# Nanobody substitutions against a spore coat protein

The target is a spore coat protein from Actinomycetes.

Target sequence: MTRDFSFRGGLVGGRHGWTIGGEPDAPSRIDARPRLGDVEIWRFVVDLHHPVHLHLVDFRVLSRGGRAPAPHDVGRKDTVDLRPGEAVEVIARFDGYRGRYMFHCHNAEHEDMVMMANFETI

Starting nanobody, numbered sequentially along the chain: QVQLVQSGGGLVQAGGSLRLSCAASVRLSSLILMGWYRQAPGKQRELVADILDNGGTLYADSGKGRFTISRDNAKNTVYLQMNRLKPEDTAVYYCHAIPRDDLQDDAWGQGTQVTVSS

Predicted starting complex, target first:
Amino acid sequence: MTRDFSFRGGLVGGRHGWTIGGEPDAPSRIDARPRLGDVEIWRFVVDLHHPVHLHLVDFRVLSRGGRAPAPHDVGRKDTVDLRPGEAVEVIARFDGYRGRYMFHCHNAEHEDMVMMANFETI
Amino acid sequence: QVQLVQSGGGLVQAGGSLRLSCAASVRLSSLILMGWYRQAPGKQRELVADILDNGGTLYADSGKGRFTISRDNAKNTVYLQMNRLKPEDTAVYYCHAIPRDDLQDDAWGQGTQVTVSS
């Protein structure tokens, strides 16, 4: 499974806010349903600097800006730092337990403004 | 360790086609991903395409619509079909695989030169 997620500023209720996939967080909205034991490729695309953090899973960087991983990108990670206008593709194995988990911008101000999304392992 | 043996490649005129092959020393079900990177002289290695064990694909923008990644499980082989080739596709192409077993290192093929003349 391959999935795209955009991290962008935008209008939320007519005011500036922060979104993932064009939406602010909603507790009941599930943005991805990976099956347990499955491997997926997730692509993150950002407008500005956003450190992207996933709960539950570690991932590995496959590509940054079209290039193979830089030395600092090598290895298992739970957070990847994206620079303005960058795209990063990661591979993740969804092992562990069924449940609902978050992924979000790890910038404290954006996290406080609910730049978050949810996935549910099924 | 997983071994990857590449074949195909060579010199082709712009607008032409090539098919790259990459044979794995293990069943493809032992790999979570196979794919292709390329590196032109003086440039960083870049992703071209990936295929997951469940058949999901990822294509880099540079080859999207022109390149197709596929696999043949019976032959333990992954293919990259490259159509409408351009001079900027000139590079060494490397096959890549990620084993399902976390304790094994990634595998890389030996590299295949593709040269596209104008």

All structures and outcomes here are computed predictions, untested by experiment.

## Trial 1: I98M

Problem: What does I98M, in the binder's CDR3, do to the complex?

Solution: It is predicted to destabilize the complex and is dropped. Ile98 rests against target Ile91, whereas the methionine variant cannot be placed with confidence. Both side chains are hydrophobic, and the contacts offer no explanation.

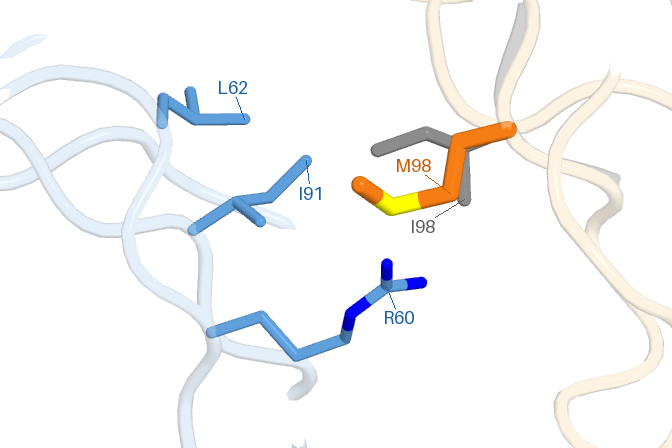
I98M is shown with the old side chain in gray, the new in orange, and target Arg60, Leu62 and Ile91 in blue. Dashes in these pictures mark polar contacts in a single prediction; the text goes by what most predictions agree on, which may be fewer bonds.

## Trial 2: L33I

Problem: How does the starting design respond to L33I in CDR1?

Solution: Predicted affinity decreases, so leucine stays. Leu33 meets a hydrophobic patch of target Ile41, Leu62 and Ile91. With isoleucine the pose becomes uncertain, perhaps because branching next to the backbone fits poorly here.

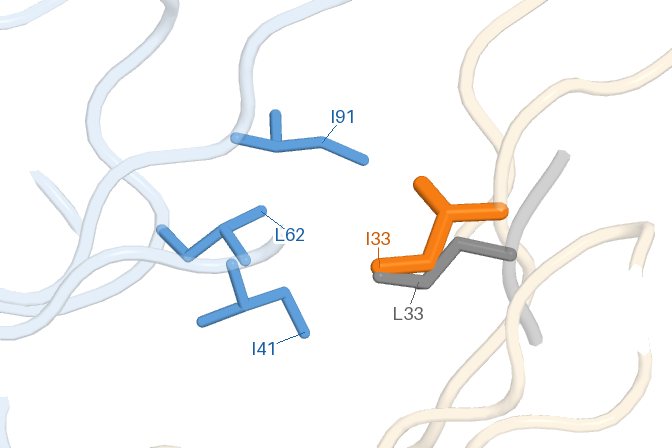
L33I appears beside target Ile41, Leu62 and Ile91.

## Trial 3: D50L, I98L, D106I

Problem: What follows from D50L in CDR2 with I98L and D106I in CDR3?

Solution: Predicted affinity is about the same, and the starting design stands. Binder position 50 still grazes the target, and Leu98 keeps the contact with target Ile91. Ile106 lies against target Arg60 without the former salt bridge. New backbone hydrogen bonds from binder Leu103 and Gln104 to that arginine may compensate.

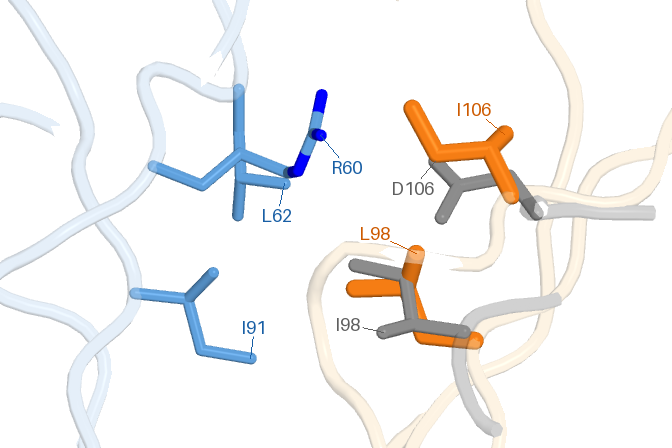
I98L and D106I are drawn with target Arg60, Leu62 and Ile91.

## Trial 4: L52M, T57R, D102E

Problem: How do L52M and T57R in CDR2 fare with D102E in CDR3?

Solution: The calculation disfavors them, and they are set aside. Originally, Leu52 touches target Val39, Glu40 and Ile41, Thr57 skims target Thr2, and Asp102 forms salt bridges with target Arg76 and Arg93. The variant has no reliable pose to show which substitution matters.

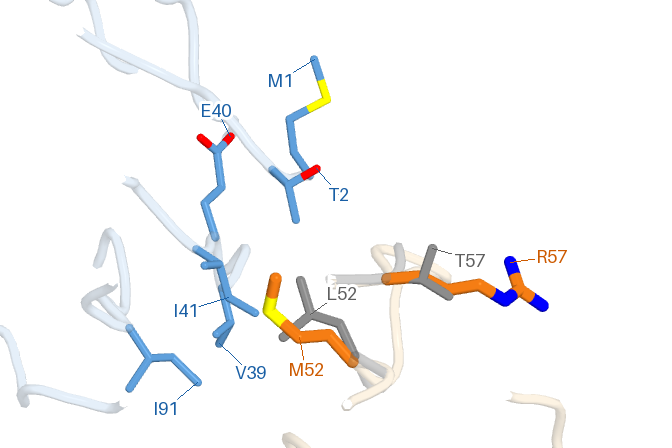
L52M and T57R are overlaid on the earlier pose, near target Thr2, Val39 and Ile41.

## Trial 5: T57P, R100E, D101P

Problem: What is the effect of T57P in CDR2 plus R100E and D101P in CDR3?

Solution: They are predicted to weaken binding and are not kept. Arg100 makes a backbone hydrogen bond to target Arg93, while binder Thr57 and Asp101 hardly engage. The variant's placement is uncertain. Prolines may constrain the loops awkwardly, but their effect is not isolated.

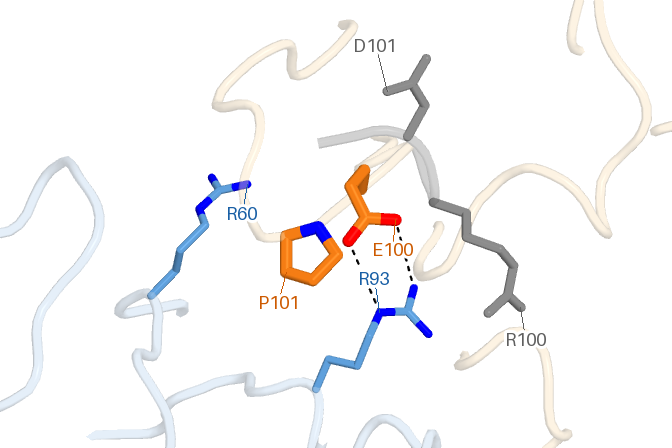
R100E and D101P are shown with target Arg60 and Arg93.

## Trial 6: D50N, L58K, R100D

Problem: What happens with D50N and L58K in CDR2 and R100D in CDR3?

Solution: Predicted affinity increases, making this the best design so far. Leu58 lies against target Ile41 and Glu89, whereas Lys58 forms a salt bridge with that glutamate and touches target Thr2. Asp100 replaces a backbone hydrogen bond to target Arg93 with a salt bridge, which binder Asp53 also gains. Binder Asn50 remains peripheral. Better charge matching is a plausible cause, though no substitution can be credited alone.

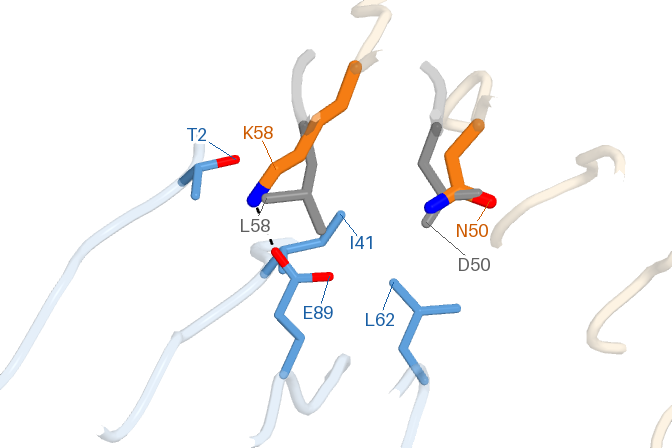
L58K and D50N appear with target Thr2, Ile41, Leu62 and Glu89.

## Trial 7: L52V, D102E, D106E

Problem: How does predicted affinity respond to L52V in CDR2 with D102E and D106E in CDR3?

Solution: It hardly moves, so the trial 6 design stays. Val52 touches target Val39 as well as Ile41, and Glu102 preserves the salt bridge to target Arg76. Glu106 loses the bridge to target Arg60, suggesting that this pairing is dispensable or offset.

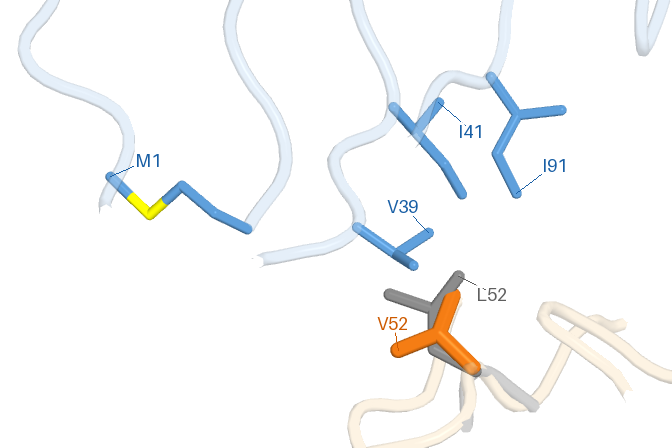
L52V is drawn among target Val39, Ile41 and Ile91.

## Trial 8: L33Y, K58F, D100N

Problem: What comes of changing every CDR, through L33Y, K58F and D100N?

Solution: Predicted affinity decreases sharply, and the variant is discarded. No dependable pose emerges. Neutral residues cannot keep the salt bridges from Lys58 to target Glu89 and from Asp100 to target Arg93. Tyrosine may also crowd the spot where Leu33 meets target Leu62 and Ile91.

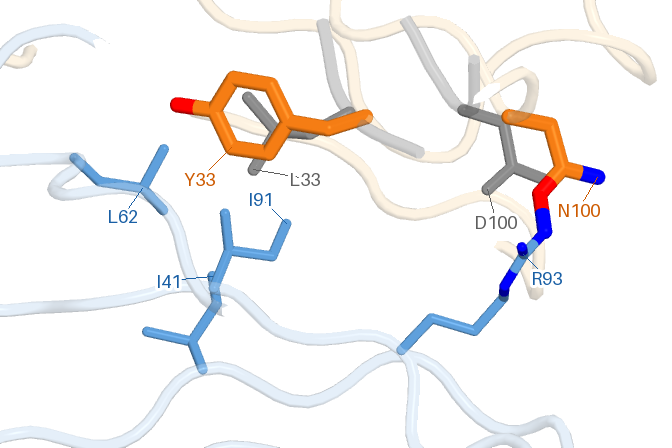
L33Y and D100N are shown near target Ile41, Leu62, Ile91 and Arg93.

## Trial 9: L33N

Problem: How does the single CDR1 substitution L33N fare?

Solution: It is predicted to strengthen binding and is carried forward. Asn33 keeps leucine's contact with target Ile91 but gives up target Leu62, while the binder's framework Leu47 settles against target Leu62 and Ser63. A compact polar residue may let neighboring parts seat better, even beside a hydrophobic patch.

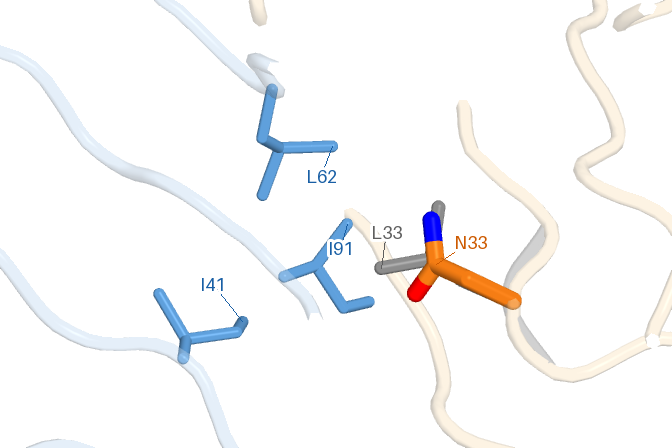
L33N appears beside target Ile41, Leu62 and Ile91.

## Trial 10: I98M, D102W, D106Q

Problem: What do I98M, D102W and D106Q, all in CDR3, do together?

Solution: They are predicted to stabilize the complex, giving the best design so far. Trp102 trades a salt bridge to target Arg76 for broad contact with target Asp58, Phe59, Arg60 and Arg76; aromatic rings often sit well against arginine. Met98 reaches beyond target Arg60 to Leu62 and Ile91, while Gln106 gives up the salt bridge to that arginine.

Wider packing may outweigh the lost charge pairs. I98M alone is disfavored in trial 1, so either its context matters or its companions cover its cost.

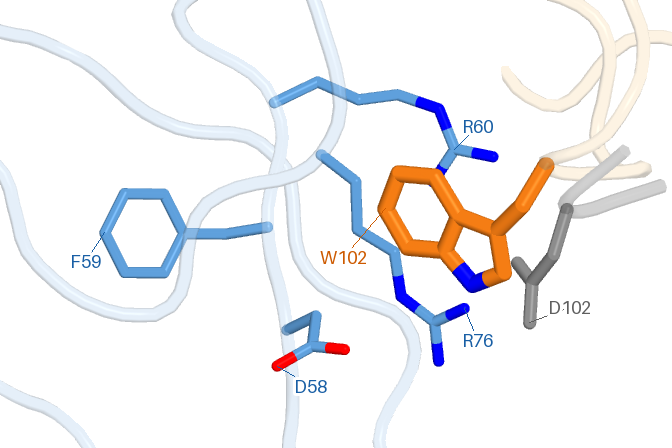
D102W is drawn with target Asp58, Phe59, Arg60 and Arg76.

## Trial 11: L52M, D53A, W102Q

Problem: What results from L52M and D53A in CDR2 with W102Q in CDR3?

Solution: Predicted affinity decreases, and the trial 10 design stays. Ala53 cannot form aspartate's salt bridge to target Arg93, and Gln102 lacks tryptophan's reach to target Asp58 and Phe59. Met52 keeps leucine's contacts and adds target Glu40, so the other substitutions seem likelier causes.

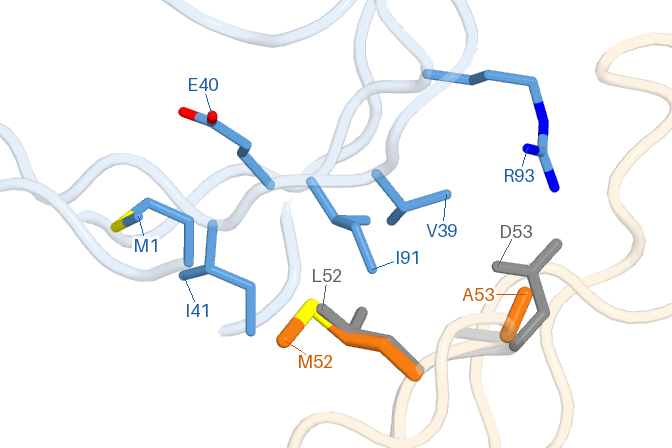
L52M and D53A are shown with target Val39, Glu40, Ile41 and Arg93.

## Trial 12: D53N, P99L, D101F

Problem: How does the calculation treat D53N in CDR2 with P99L and D101F in CDR3?

Solution: It strongly disfavors them, and none is kept. Phe101 gains packing against target Arg60, Ile91, Ala92 and Arg93. However, Asn53 loses the salt bridge to target Arg93, Leu99 loses the backbone hydrogen bond to target Arg60, and binder Ile32 leaves target Val39 and Ile91. The new ring may displace more useful interactions than it supplies.

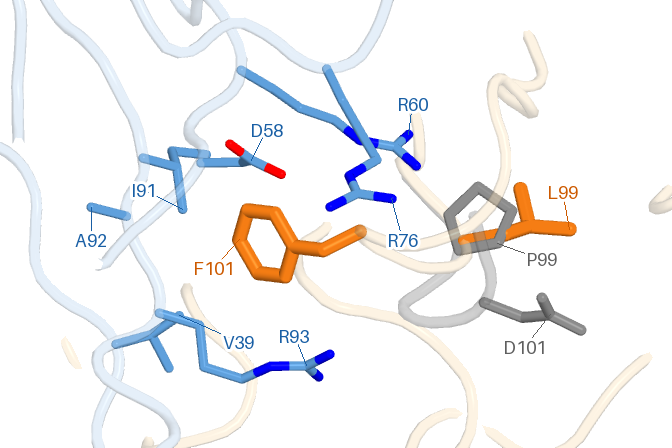
D101F and P99L appear near target Arg60, Ile91, Ala92 and Arg93, with the old binder overlaid on the new pose.

## Trial 13: N33E, P99R, D101E

Problem: What follows from N33E in CDR1 with P99R and D101E in CDR3?

Solution: They are predicted to weaken binding greatly and are dropped. Glu33 adds contact with target Leu62, and Arg99 and Glu101 make backbone hydrogen bonds to target Arg60. Yet binder Leu47 and Asn50 lose target Leu62, and binder Asp100 approaches target Asp95. Repulsion between these acids, and a charge against the hydrophobic patch, may both contribute.

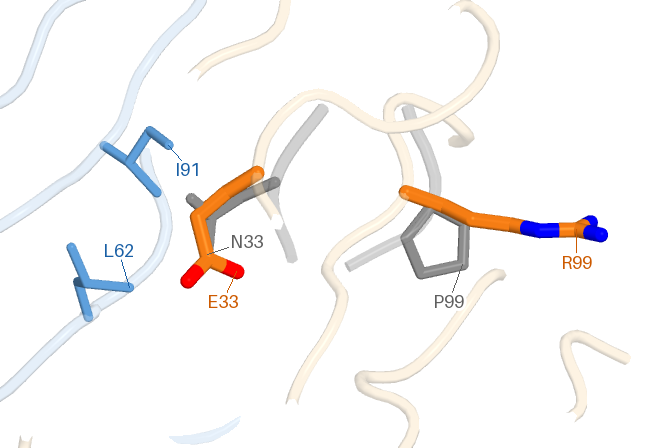
N33E and P99R are drawn with target Leu62 and Ile91.

## Trial 14: I32V, D53S, P99F

Problem: What is the effect of I32V, D53S and P99F, one in each CDR?

Solution: The set is predicted to destabilize the complex and is not adopted. Ile32 sits against target Val39, Arg60 and Ile91, while the shorter valine only brushes the surface. Ser53 loses the salt bridge to target Arg93. Phe99 retains the backbone bond to target Arg60, but binder Trp102 loses target Asp58 and Phe59, suggesting a looser fit.

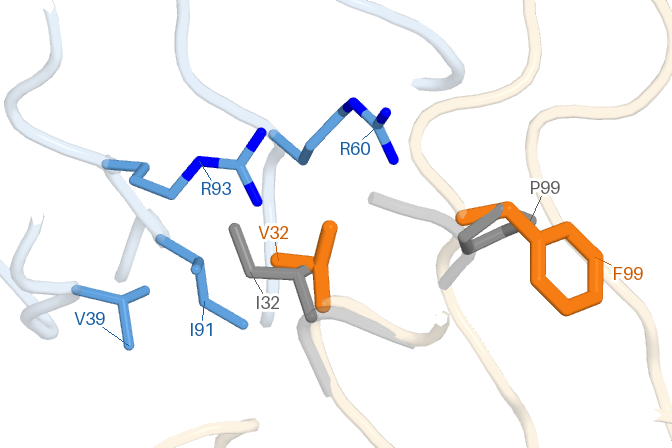
I32V and P99F are shown near target Val39, Arg60, Ile91 and Arg93.

## Trial 15: I32W, M98Y, Q106H

Problem: How does I32W in CDR1 fare with M98Y and Q106H in CDR3?

Solution: Predicted affinity decreases steeply, so the trial 10 design remains. Binder Ile32 and Met98 both lie against target Arg60 and Ile91, while binder Gln106 is marginal. Large rings may overfill that shared space, although the variant's pose is too uncertain to confirm it.

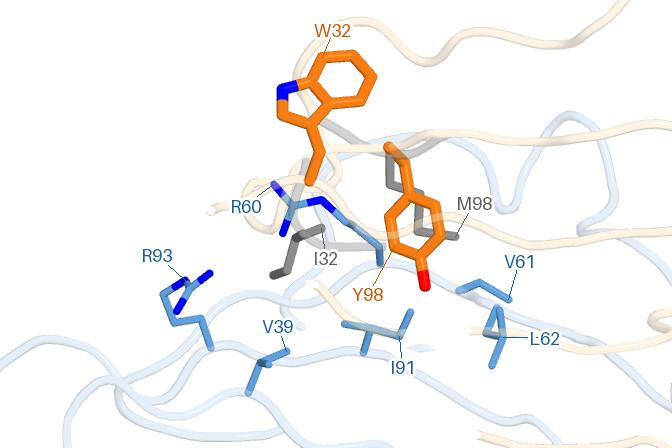
M98Y and I32W are overlaid on the earlier pose, beside target Val39, Arg60, Leu62 and Ile91.

## Trial 16: N33V, N54M, W102S

Problem: What happens with N33V in CDR1, N54M in CDR2 and W102S in CDR3?

Solution: The calculation disfavors the combination, which is set aside. Val33 still touches target Ile91, but Met54 loses asparagine's hydrogen bonds to target Asp38 and the Val39 backbone. Small Ser102 no longer reaches target Asp58 or Phe59. Either loss could matter.

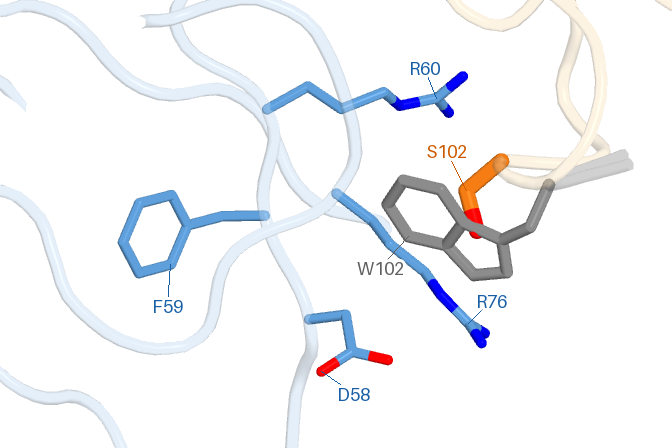
W102S appears with target Asp58, Phe59, Arg60 and Arg76.

## Trial 17: L52I

Problem: What does L52I in CDR2 do on its own?

Solution: Predicted binding is essentially unchanged, and leucine stays. Ile52 holds target Val39 and Ile41 but not Ile91. Binder Asn54 loses its hydrogen bonds, while binder Ile32 gains target Arg93 and binder Asp53 gains target Val39. Those hydrogen bonds therefore seem replaceable.

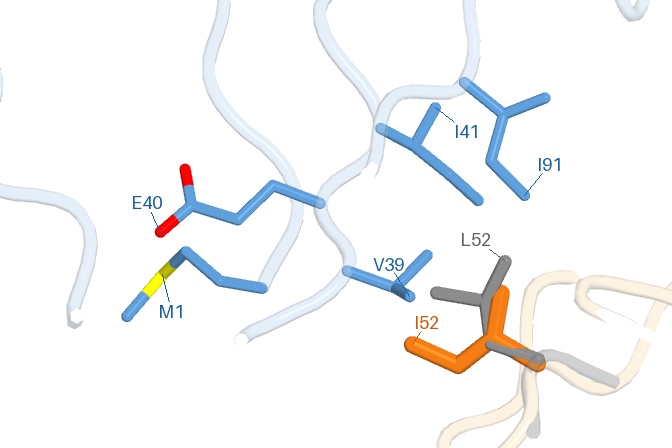
L52I is drawn among target Val39, Ile41 and Ile91.

## Trial 18: D53E

Problem: How does predicted affinity respond to D53E in CDR2?

Solution: It stays about level, and aspartate is retained. Glu53 preserves the salt bridge to target Arg93, though binder Asn54 no longer rests on target Val39. Charge appears to matter more than length here.

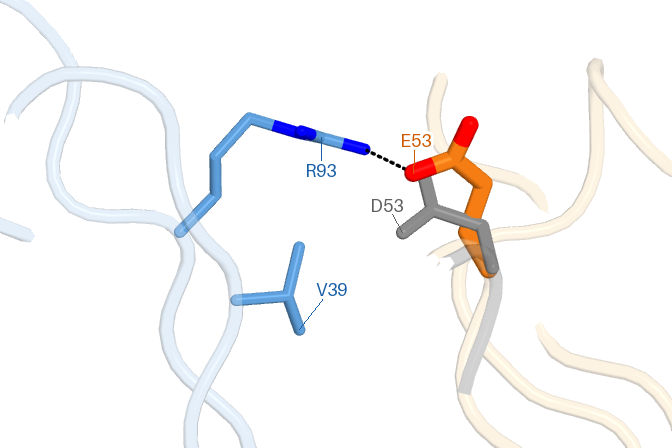
D53E is shown beside target Val39 and Arg93.

## Trial 19: N54M, D100Q, W102D

Problem: What results from N54M in CDR2 with D100Q and W102D in CDR3?

Solution: They are predicted to destabilize the complex severely and are discarded. Met54 loses the hydrogen bonds to target Asp38 and Val39. Gln100 loses both the salt bridge to target Arg93 and the backbone bond to target Arg60. Asp102 restores a salt bridge to target Arg76, apparently too little to replace these and tryptophan's packing.

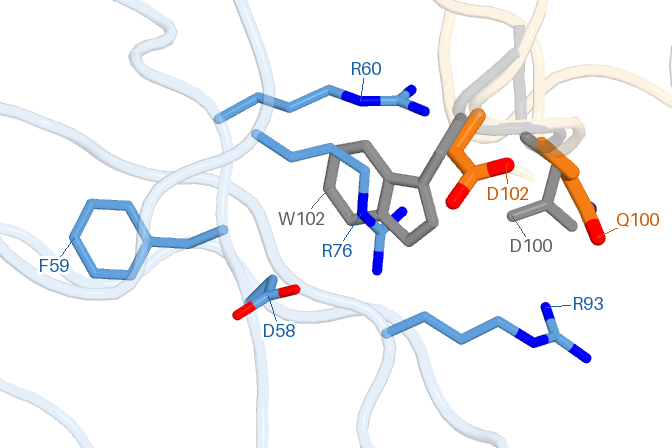
W102D and D100Q appear with target Asp58, Phe59, Arg60, Arg76 and Arg93.

## The design with L33N, D50N, L58K, I98M, R100D, D102W and D106Q

The overall best is the trial 10 design, which includes the substitutions of trials 6 and 9. Its predicted affinity is far higher than the starting design's, and its interface is modelled with confidence.

Final sequence: QVQLVQSGGGLVQAGGSLRLSCAASVRLSSLINMGWYRQAPGKQRELVANILDNGGTKYADSGKGRFTISRDNAKNTVYLQMNRLKPEDTAVYYCHAMPDDWLQDQAWGQGTQVTVSS

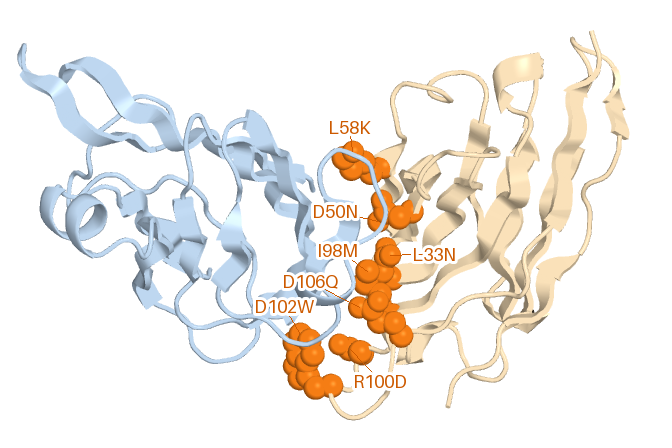
The final complex shows the target in pale blue and the binder in pale orange, with side chains that differ from the start as orange spheres.

## What this target wants from a binder

The predictions favor covering the target's hydrophobic strand residues Val39, Ile41, Leu62 and Ile91 with medium-sized nonpolar side chains: binder Ile32, Met98, and leucine or isoleucine at 52. At binder position 33 they prefer asparagine to leucine, and leucine to isoleucine.

Around this patch, favored designs pair binder Lys58 with target Glu89, and binder Asp100 and either acid at 53 with target Arg93. Binder Trp102 spreads across target Asp58, Phe59, Arg60 and Arg76. The binder's backbone at 99 and 100 bonds to target Arg60, and its framework Tyr37, Gln44, Arg45 and Leu47, never varied here, hold the target stretch from Leu62 to Ala68.

The predictions disfavor combinations that neutralize binder positions 53, 58 or 100, shrink Trp102, put large rings at 32, 33 or 98, place a charge at 33, or replace Pro99. Because these substitutions come in groups, their individual costs remain inferences.